# Side-chain requirements of a nanobody directed at a DUF465 protein

The starting design was a 121-residue nanobody (VHH), modelled against a DUF465 domain-containing protein from Phyllobacteriaceae.

Starting design: QVQLVESGGGMVQPGGSLRLSCAASGFTSSFYLDSWVRRAPGKGPEWVSYILSFNGYTDYADSVKGRFTISRDNAKNTLYLQMNSLKPEDTALYYCARTLLSPYGPNPVIWGQGTQVTVSS

Target: MSDQEQAEIRLAVARLKQEHADFDAAINAMIQVGCDQLRIQRMKKKKLIIKDKLQELEDKVIPDIIA

Predicted complex (target, then binder):
Amino acid sequence: MSDQEQAEIRLAVARLKQEHADFDAAINAMIQVGCDQLRIQRMKKKKLIIKDKLQELEDKVIPDIIA
Amino acid sequence: QVQLVESGGGMVQPGGSLRLSCAASGFTSSFYLDSWVRRAPGKGPEWVSYILSFNGYTDYADSVKGRFTISRDNAKNTLYLQMNSLKPEDTALYYCARTLLSPYGPNPVIWGQGTQVTVSS
Repeated sequence: MSDQEQAEIRLAVARLKQEHADFDAAINAMIQVGCDQLRIQRMKKKKLIIKDKLQELEDKVIPDIIA
Repeated sequence: QVQLVESGGGMVQPGGSLRLSCAASGFTSSFYLDSWVRRAPGKGPEWVSYILSFNGYTDYADSVKGRFTISRDNAKNTLYLQMNSLKPEDTALYYCARTLLSPYGPNPVIWGQGTQVTVSS
């Protein structure tokens, strides 16, 4: 795996982490305004799909060996 | 200073239409959930609809789905609620709310003062 491929994977990981945090914040806001439980559960499923994709990509990251 | 100001309420006959507006000012964040919540006489608050700023996703309470449409004009920083096929049970004080989304801090909710919608023959 090239250094450029590793950089692209690390960038994708960072983007997915941000997206996961965005949906987490949205779920909390939905609760605050009284959105019903079914709609909250649907959004939680979207967040879970992001988490699963994040774990898949994280398995491809080669750790920094300098430490 | 942050502020939300609702307008567009009024009296309308059953089957009629109204468009509510919510003008936002003083906000510096572009990351929020905007919503409409209503309070009928003698009732607690009822969530009506929301729109997410970051992806435009919307949703509606079952009682209004198909009749109401939430939207935003980003250039005017204004939230709208188009209400069609109005029924007497839609009579309520309608509030807009903005929930600021923060990954690290509290998610404060800023409320407008409300605009009255009355559906009566």

The nanobody lay across two target helices and the loop joining them. With each chain numbered sequentially, its complementarity-determining regions (CDRs) covered the first helix from Asp22 to Val33, including the small side chains of Ala25, Ala26 and Ala29. Framework residue Trp47 rested against the target loop at Gly34 and Cys35, while the binder's Asp59 and Asp62 formed salt bridges with Arg39 on the second helix.

All structures and effects on binding described here were computed, and none was measured. Each mutant was compared with the parent sequence, meaning the best design up to that point.

## 1. Y50N

In CDR2, Tyr50 lay against target Met30 and Cys35. Following Y50N, the complex was predicted to be less stable, and tyrosine was retained. The mutant could not be placed reliably on the target, but asparagine was probably too short and polar to replace the ring against these sulfur-containing residues.

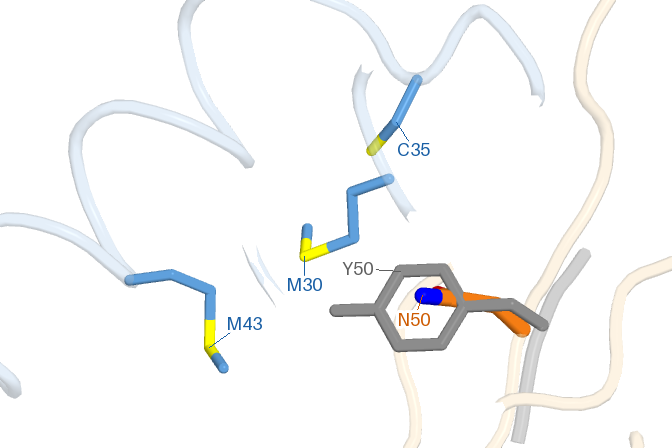
Y50N near target Met30, Cys35 and Met43, with the old side chain in gray, the new one in orange and target residues in blue. Only one of the repeated predictions is pictured each time, with dashes for its possible hydrogen bonds; only those that persist from model to model count as bonds in the text.

## 2. F31R

Phe31 of CDR1 touched target Asp22. F31R, when placed in the parent sequence, shifted predicted binding favorably and was carried forward. Arg31 formed a salt bridge with Asp22, whose carboxylate was presumably better served by a polar partner than by a nonpolar ring.

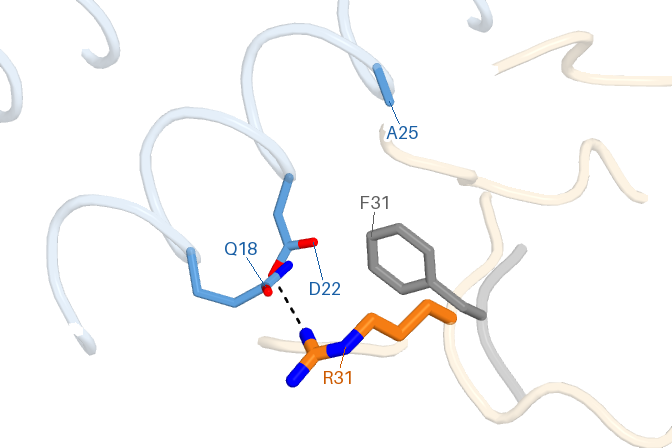
F31R beside target Gln18, Asp22 and Ala25.

## 3. D59S

Asp59 of CDR2 lay against target Arg39 and paired with its charge. When D59S was modelled, it appeared to impair binding, so aspartate stayed. Ser59 still made a hydrogen bond to Arg39, but a neutral hydroxyl seemed an inadequate substitute for the salt bridge.

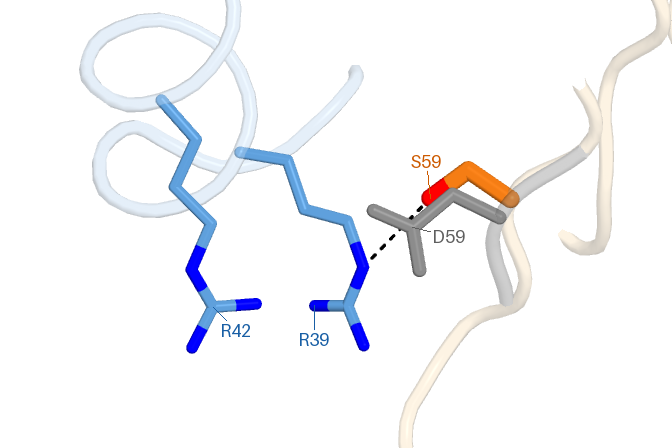
D59S with target Arg39 and Arg42.

## 4. S35V

Ser35 of CDR1 contacted target Val33. For the S35V variant, the predicted strength of binding shrank, and the mutation was dropped. Valine kept that contact, while binder Val109 also reached Val33 and binder Asp59 paired with target Arg42. However, framework Trp47 lost target Val33 and Gly34, suggesting that the bulkier, nonpolar residue disturbed the fit at the loop.

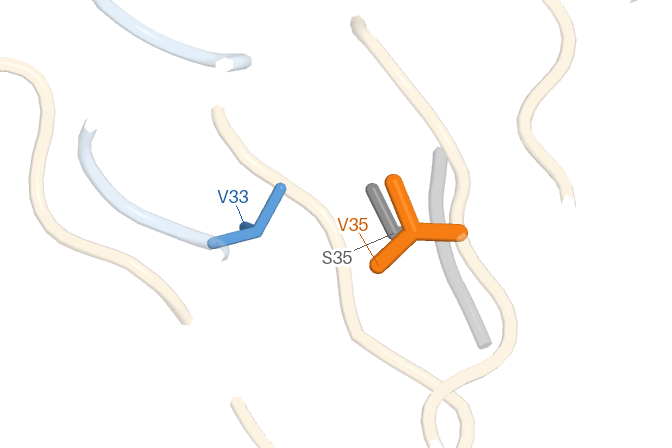
S35V next to target Val33.

## 5. S35T

S35T added a methyl group to the same serine facing target Val33. In this variant, predicted recognition of the target was intact but no better, so serine remained. Thr35 still touched Val33, although binder Trp47 no longer did. The binder's Leu33, Leu52 and Asp59 gained contacts with target Met30, Met43 and Arg42, respectively. Since threonine resembles valine in shape, its hydroxyl may explain why it was better tolerated.

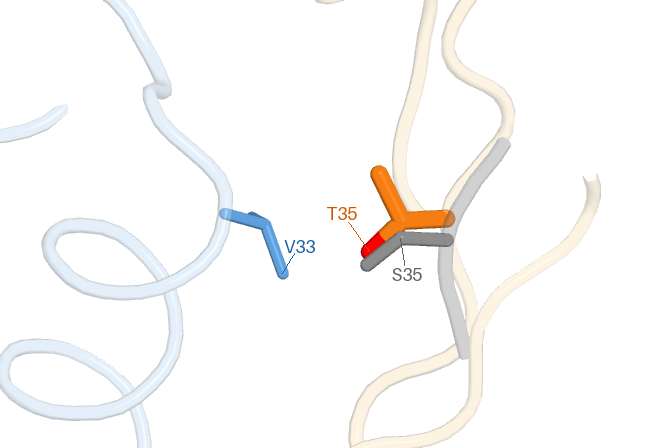
S35T next to target Val33.

## 6. N107H

Asn107 of CDR3 made a backbone hydrogen bond to target Gln32. Following N107H, the modelled complex was about equally stable, and the parent sequence stood. Histidine preserved the bond and added contacts with target Ala25 and Asn28 to no evident benefit, consistent with a position that acted mainly through its backbone.

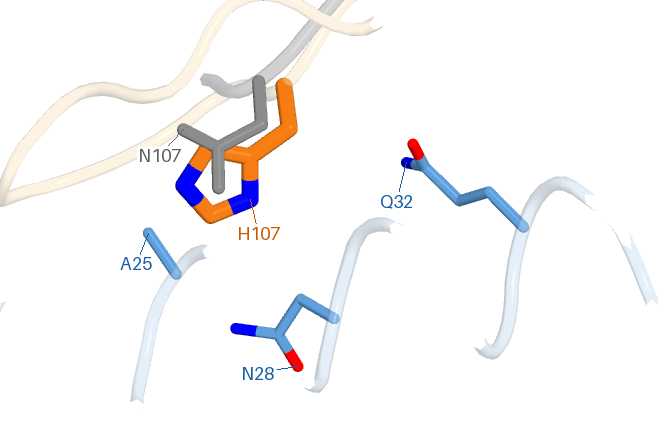
N107H with target Ala25, Asn28 and Gln32.

## 7. L33Y

Leu33 of CDR1 rested on target Ala29. Introduced into the parent sequence, L33Y shifted computed binding unfavorably and was not kept. Tyrosine spread over target Ala29, Met30 and Val33, and further contacts arose elsewhere. Yet binder Ser35 and Trp47 both lost Val33, and Trp47 also lost target Gly34. The ring probably won its contacts by crowding out its neighbors.

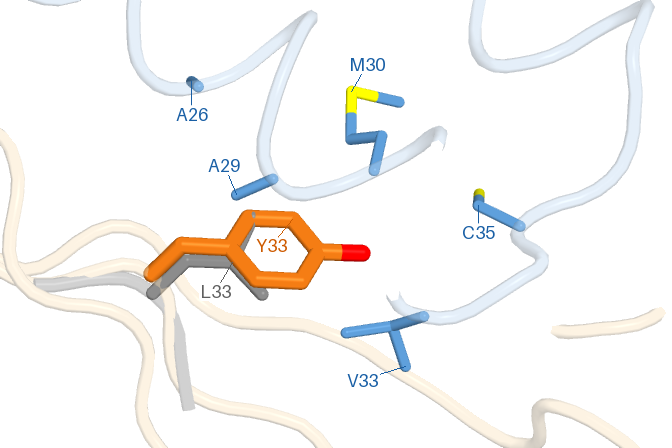
L33Y among target Ala26, Ala29, Met30, Val33 and Cys35.

## 8. Y50G

Y50G removed the CDR2 side chain that covered target Met30 and Cys35. As modelled, it appeared to impair binding, and tyrosine again stayed. Glycine made no lasting contact, and the binder's Ser35 and Trp47 lost target Val33 and Gly34, respectively. New contacts from binder Leu33 to Met30 and from Asp59 to target Arg42 did not compensate. Together with Y50N, this suggested a need for a large side chain here.

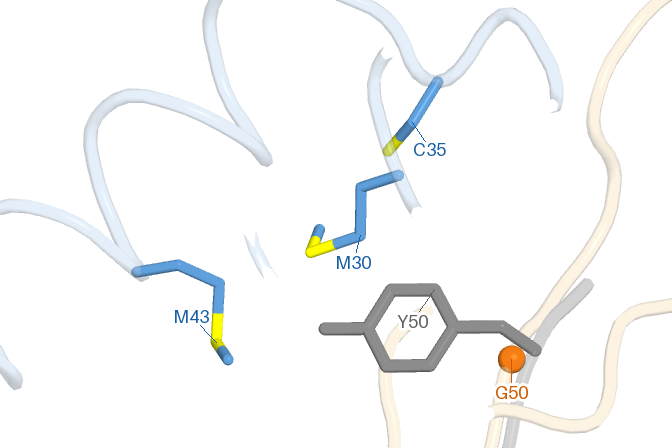
Y50G near target Met30, Cys35 and Met43.

## 9. P103Y

Pro103 of CDR3 had no persistent contact with the target. For the P103Y variant, the predicted strength of binding grew, and it became the parent sequence. Tyr103 lay over target Ala21 and Ala25 and hydrogen-bonded to Asp22, while binder Asn107 gained a hydrogen bond to the Ala25 backbone. Alanines leave a shallow surface on a helix, which likely suited a flat ring with a polar tip.

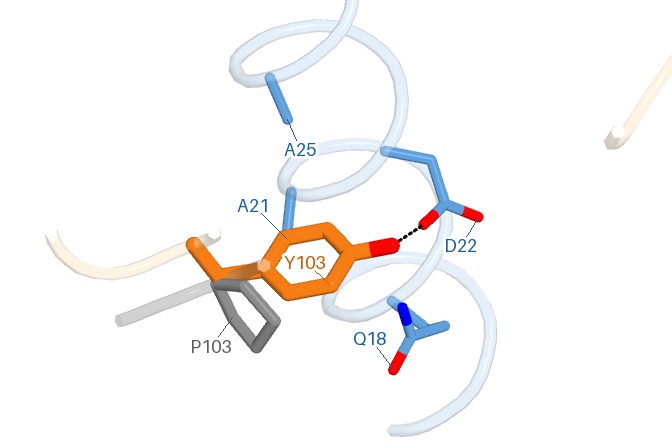
P103Y with target Gln18, Ala21, Asp22 and Ala25.

## 10. T99V

Thr99 of CDR3 sat against target Ala29. In the T99V variant, predicted recognition of the target was better, and the mutation joined F31R/P103Y. Valine touched the same residue, so the contacts alone did not explain the gain. Exchanging a hydroxyl for a methyl group plausibly matched the nonpolar alanine better while preserving shape.

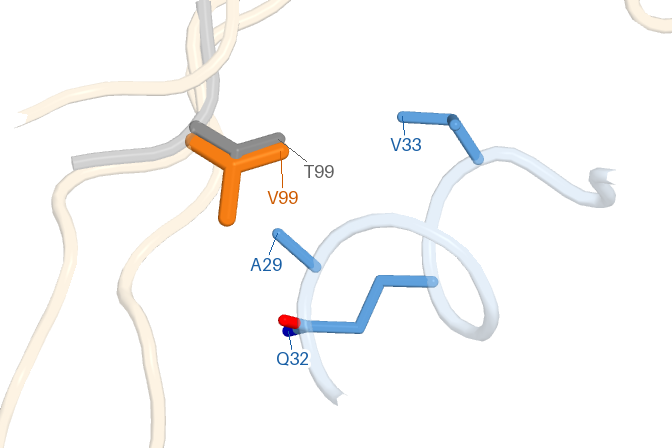
T99V beside target Ala29, Gln32 and Val33.

## 11. R31N

The binder's Arg31 held a salt bridge with target Asp22. Following R31N, the complex was computed to be about as stable, and arginine was kept. Asn31 hydrogen-bonded to Asp22, and binder Tyr103 gained a hydrogen bond to target Gln18. In this background, a neutral polar partner for Asp22 apparently sufficed.

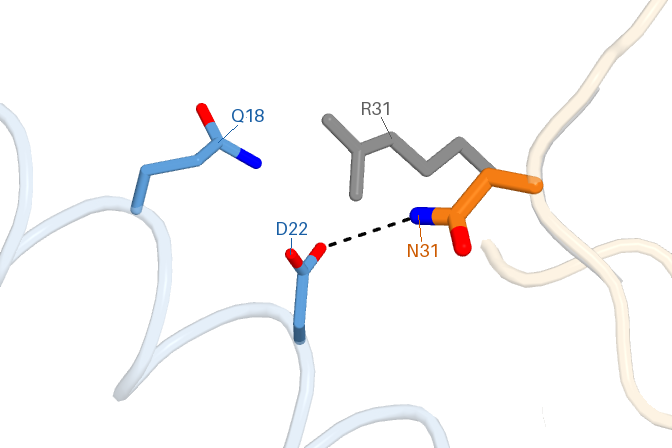
R31N with target Gln18 and Asp22.

## 12. F54H

Phe54 of CDR2 covered target Asp22 and Ala26. F54H, when placed in the parent sequence, caused a large unfavorable shift in predicted binding and was rejected. Histidine retained only Asp22. In CDR3, Tyr103 also lost target Ala25, and Asn107 lost hydrogen bonds to Ala25 and Gln32. The hydrophobic phenyl ring may therefore have helped seat both loops on the helix.

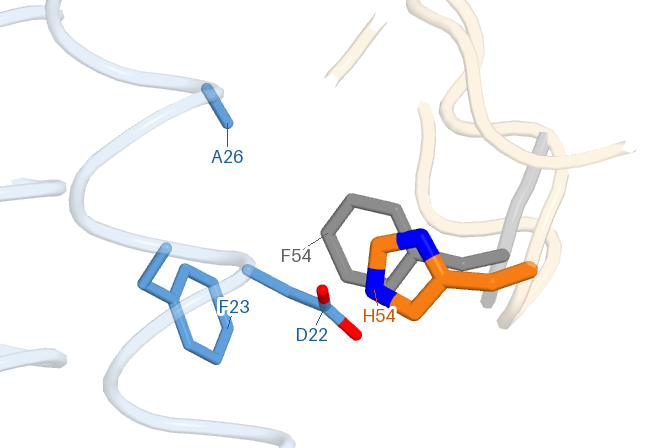
F54H against target Asp22, Phe23 and Ala26.

## 13. N107M

By this stage, binder Asn107 touched target Gln32 and hydrogen-bonded to it and to the Ala25 backbone, besides making its own backbone bond to Gln32. N107M was modelled and appeared to leave binding essentially unaffected, so it was not adopted. Only the binder's backbone bond survived, again implying that the side chain contributed little overall.

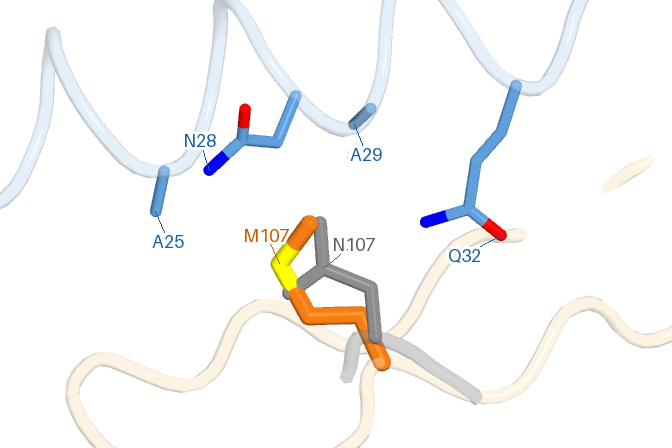
N107M with target Ala25, Asn28, Ala29 and Gln32.

## 14. D59W

D59W replaced the CDR2 aspartate that paired with target Arg39. For this variant, the predicted strength of binding shrank sharply, and aspartate was retained. No dependable bound arrangement emerged. Tryptophan, like serine, removed the charge, and its bulk may additionally have obstructed Arg39.

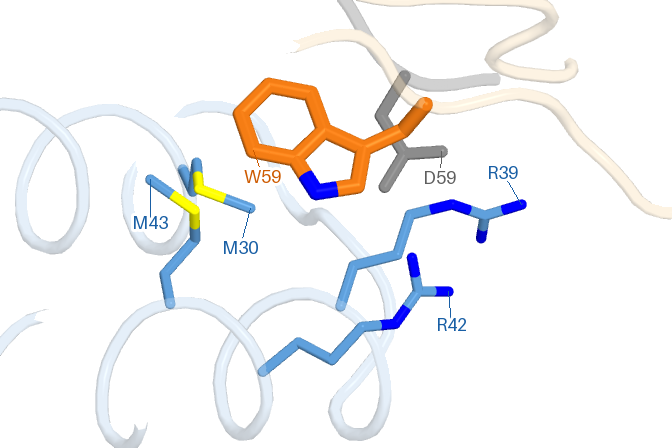
D59W near target Met30, Arg39, Arg42 and Met43.

## 15. L52R

Leu52 of CDR2 contacted target Ala26. In the L52R variant, predicted recognition was far poorer, and leucine stayed. The mutant's placement was too uncertain to assign contacts. A long, charged side chain was probably hard to accommodate in the nonpolar patch around Ala26.

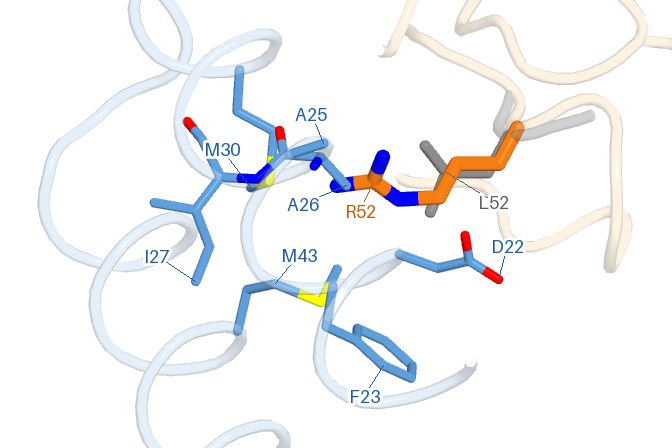
L52R, laid onto the pose of the parent sequence, with target residues including Phe23, Ala26, Met30 and Met43.

## 16. Y57I

In the parent sequence, Tyr57 of CDR2 lay against target Phe23 and Lys46. Following Y57I, the modelled complex was similarly stable, and tyrosine was left in place. Isoleucine kept Phe23 but not Lys46, suggesting that a nonpolar contact with Phe23 was enough.

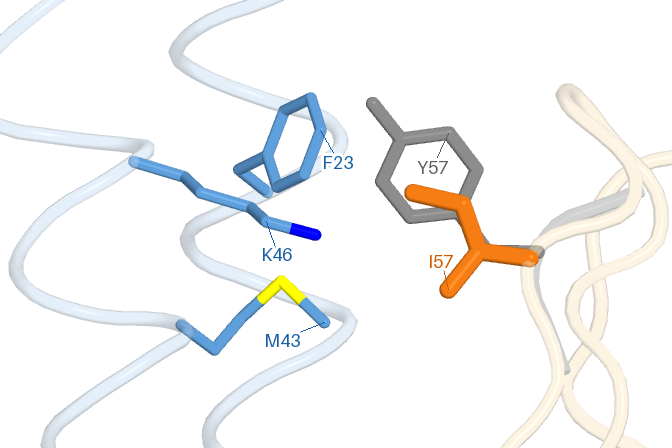
Y57I with target Phe23, Met43 and Lys46.

## 17. S102M

Ser102 of CDR3 only grazed target Ala25. Placed in the parent sequence, S102M left predicted binding about where it was and was not carried forward. Methionine made equally marginal contact, and binder Tyr103 lost its contact with Ala25. The position seemed too peripheral to benefit from a longer side chain.

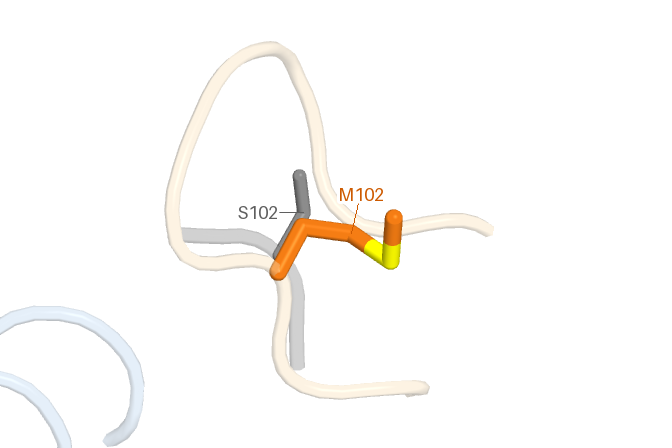
S102M, with no target residue close enough to be drawn.

## 18. V99L

Val99 of CDR3 rested against target Ala29. When V99L was modelled, it appeared to impair binding severely, so valine remained. Leucine reached target Val33 as well as Ala29, and binder Tyr50 and Leu52 gained contacts. In CDR1, however, Leu33 lost Ala29 and Val33, and Ser35 lost Val33. The longer side chain probably overfilled the space and displaced this part of CDR1.

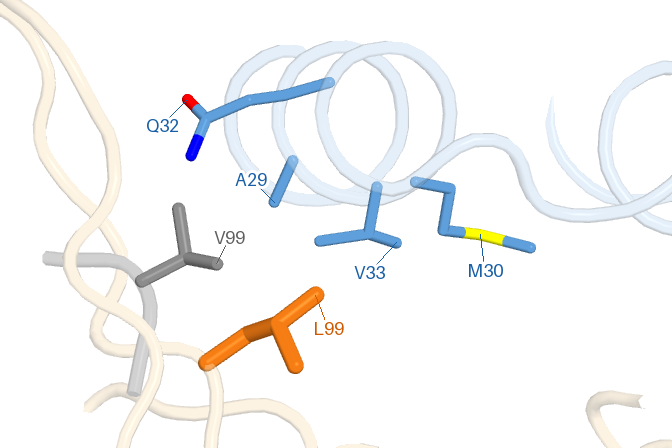
V99L among target Ala29, Met30, Gln32 and Val33.

## 19. Y103W

The binder's Tyr103 covered target Ala21, Asp22 and Ala25 and hydrogen-bonded to Asp22. For the Y103W variant, the predicted strength of binding persisted, and tyrosine was kept. Tryptophan lay against target Gln18 and Ala21 and maintained the bond to Asp22, suggesting that either aromatic hydrogen-bond donor could serve.

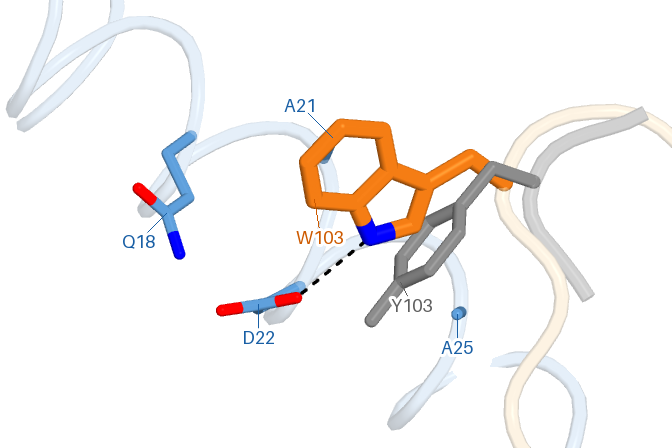
Y103W with target Gln18, Ala21, Asp22 and Ala25.

## The final design and the preferences of the target

The best design overall was F31R/T99V/P103Y. It was predicted to bind far better than the starting design, although its modelled interface carried only moderate confidence.

Final design: QVQLVESGGGMVQPGGSLRLSCAASGFTSSRYLDSWVRRAPGKGPEWVSYILSFNGYTDYADSVKGRFTISRDNAKNTLYLQMNSLKPEDTALYYCARVLLSYYGPNPVIWGQGTQVTVSS

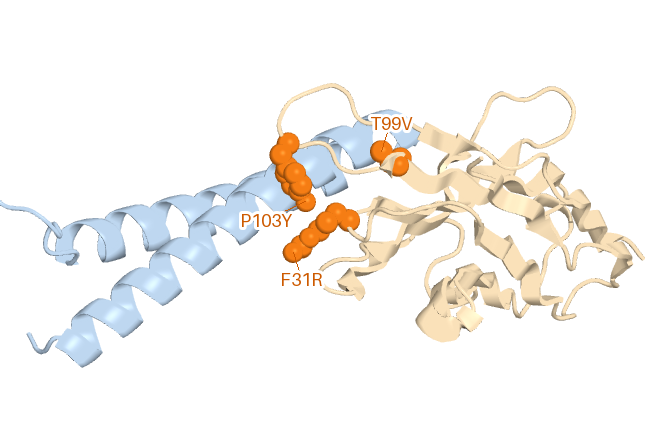
The final complex, with the target in pale blue, the binder in pale orange and the side chains of F31R/T99V/P103Y as orange spheres.

The predictions favored a closely fitted, largely hydrophobic surface over the target's alanine-rich helix. On the binder, this meant Tyr50 against target Met30 and Cys35, Leu52 and Phe54 over target Ala26, and Val99 on target Ala29. Small residues at binder position 50, a charge at 52 and a more polar ring at 54 were all disfavored. So was extra bulk at 33 or 99, where new contacts came at the expense of neighboring ones. Position 35 did best with a small hydroxyl-bearing residue.

Around this core, the predictions favored complementary partners for the target's charges. Target Arg39 was best matched by aspartate at binder position 59. Target Asp22 was suited by arginine or asparagine at 31, together with an aromatic hydrogen-bond donor at 103. Binder positions 57, 102 and 107 tolerated the substitutions examined. The designs expected to bind best thus satisfied both target charges while avoiding cavities, added polarity and overfilling in the nonpolar center.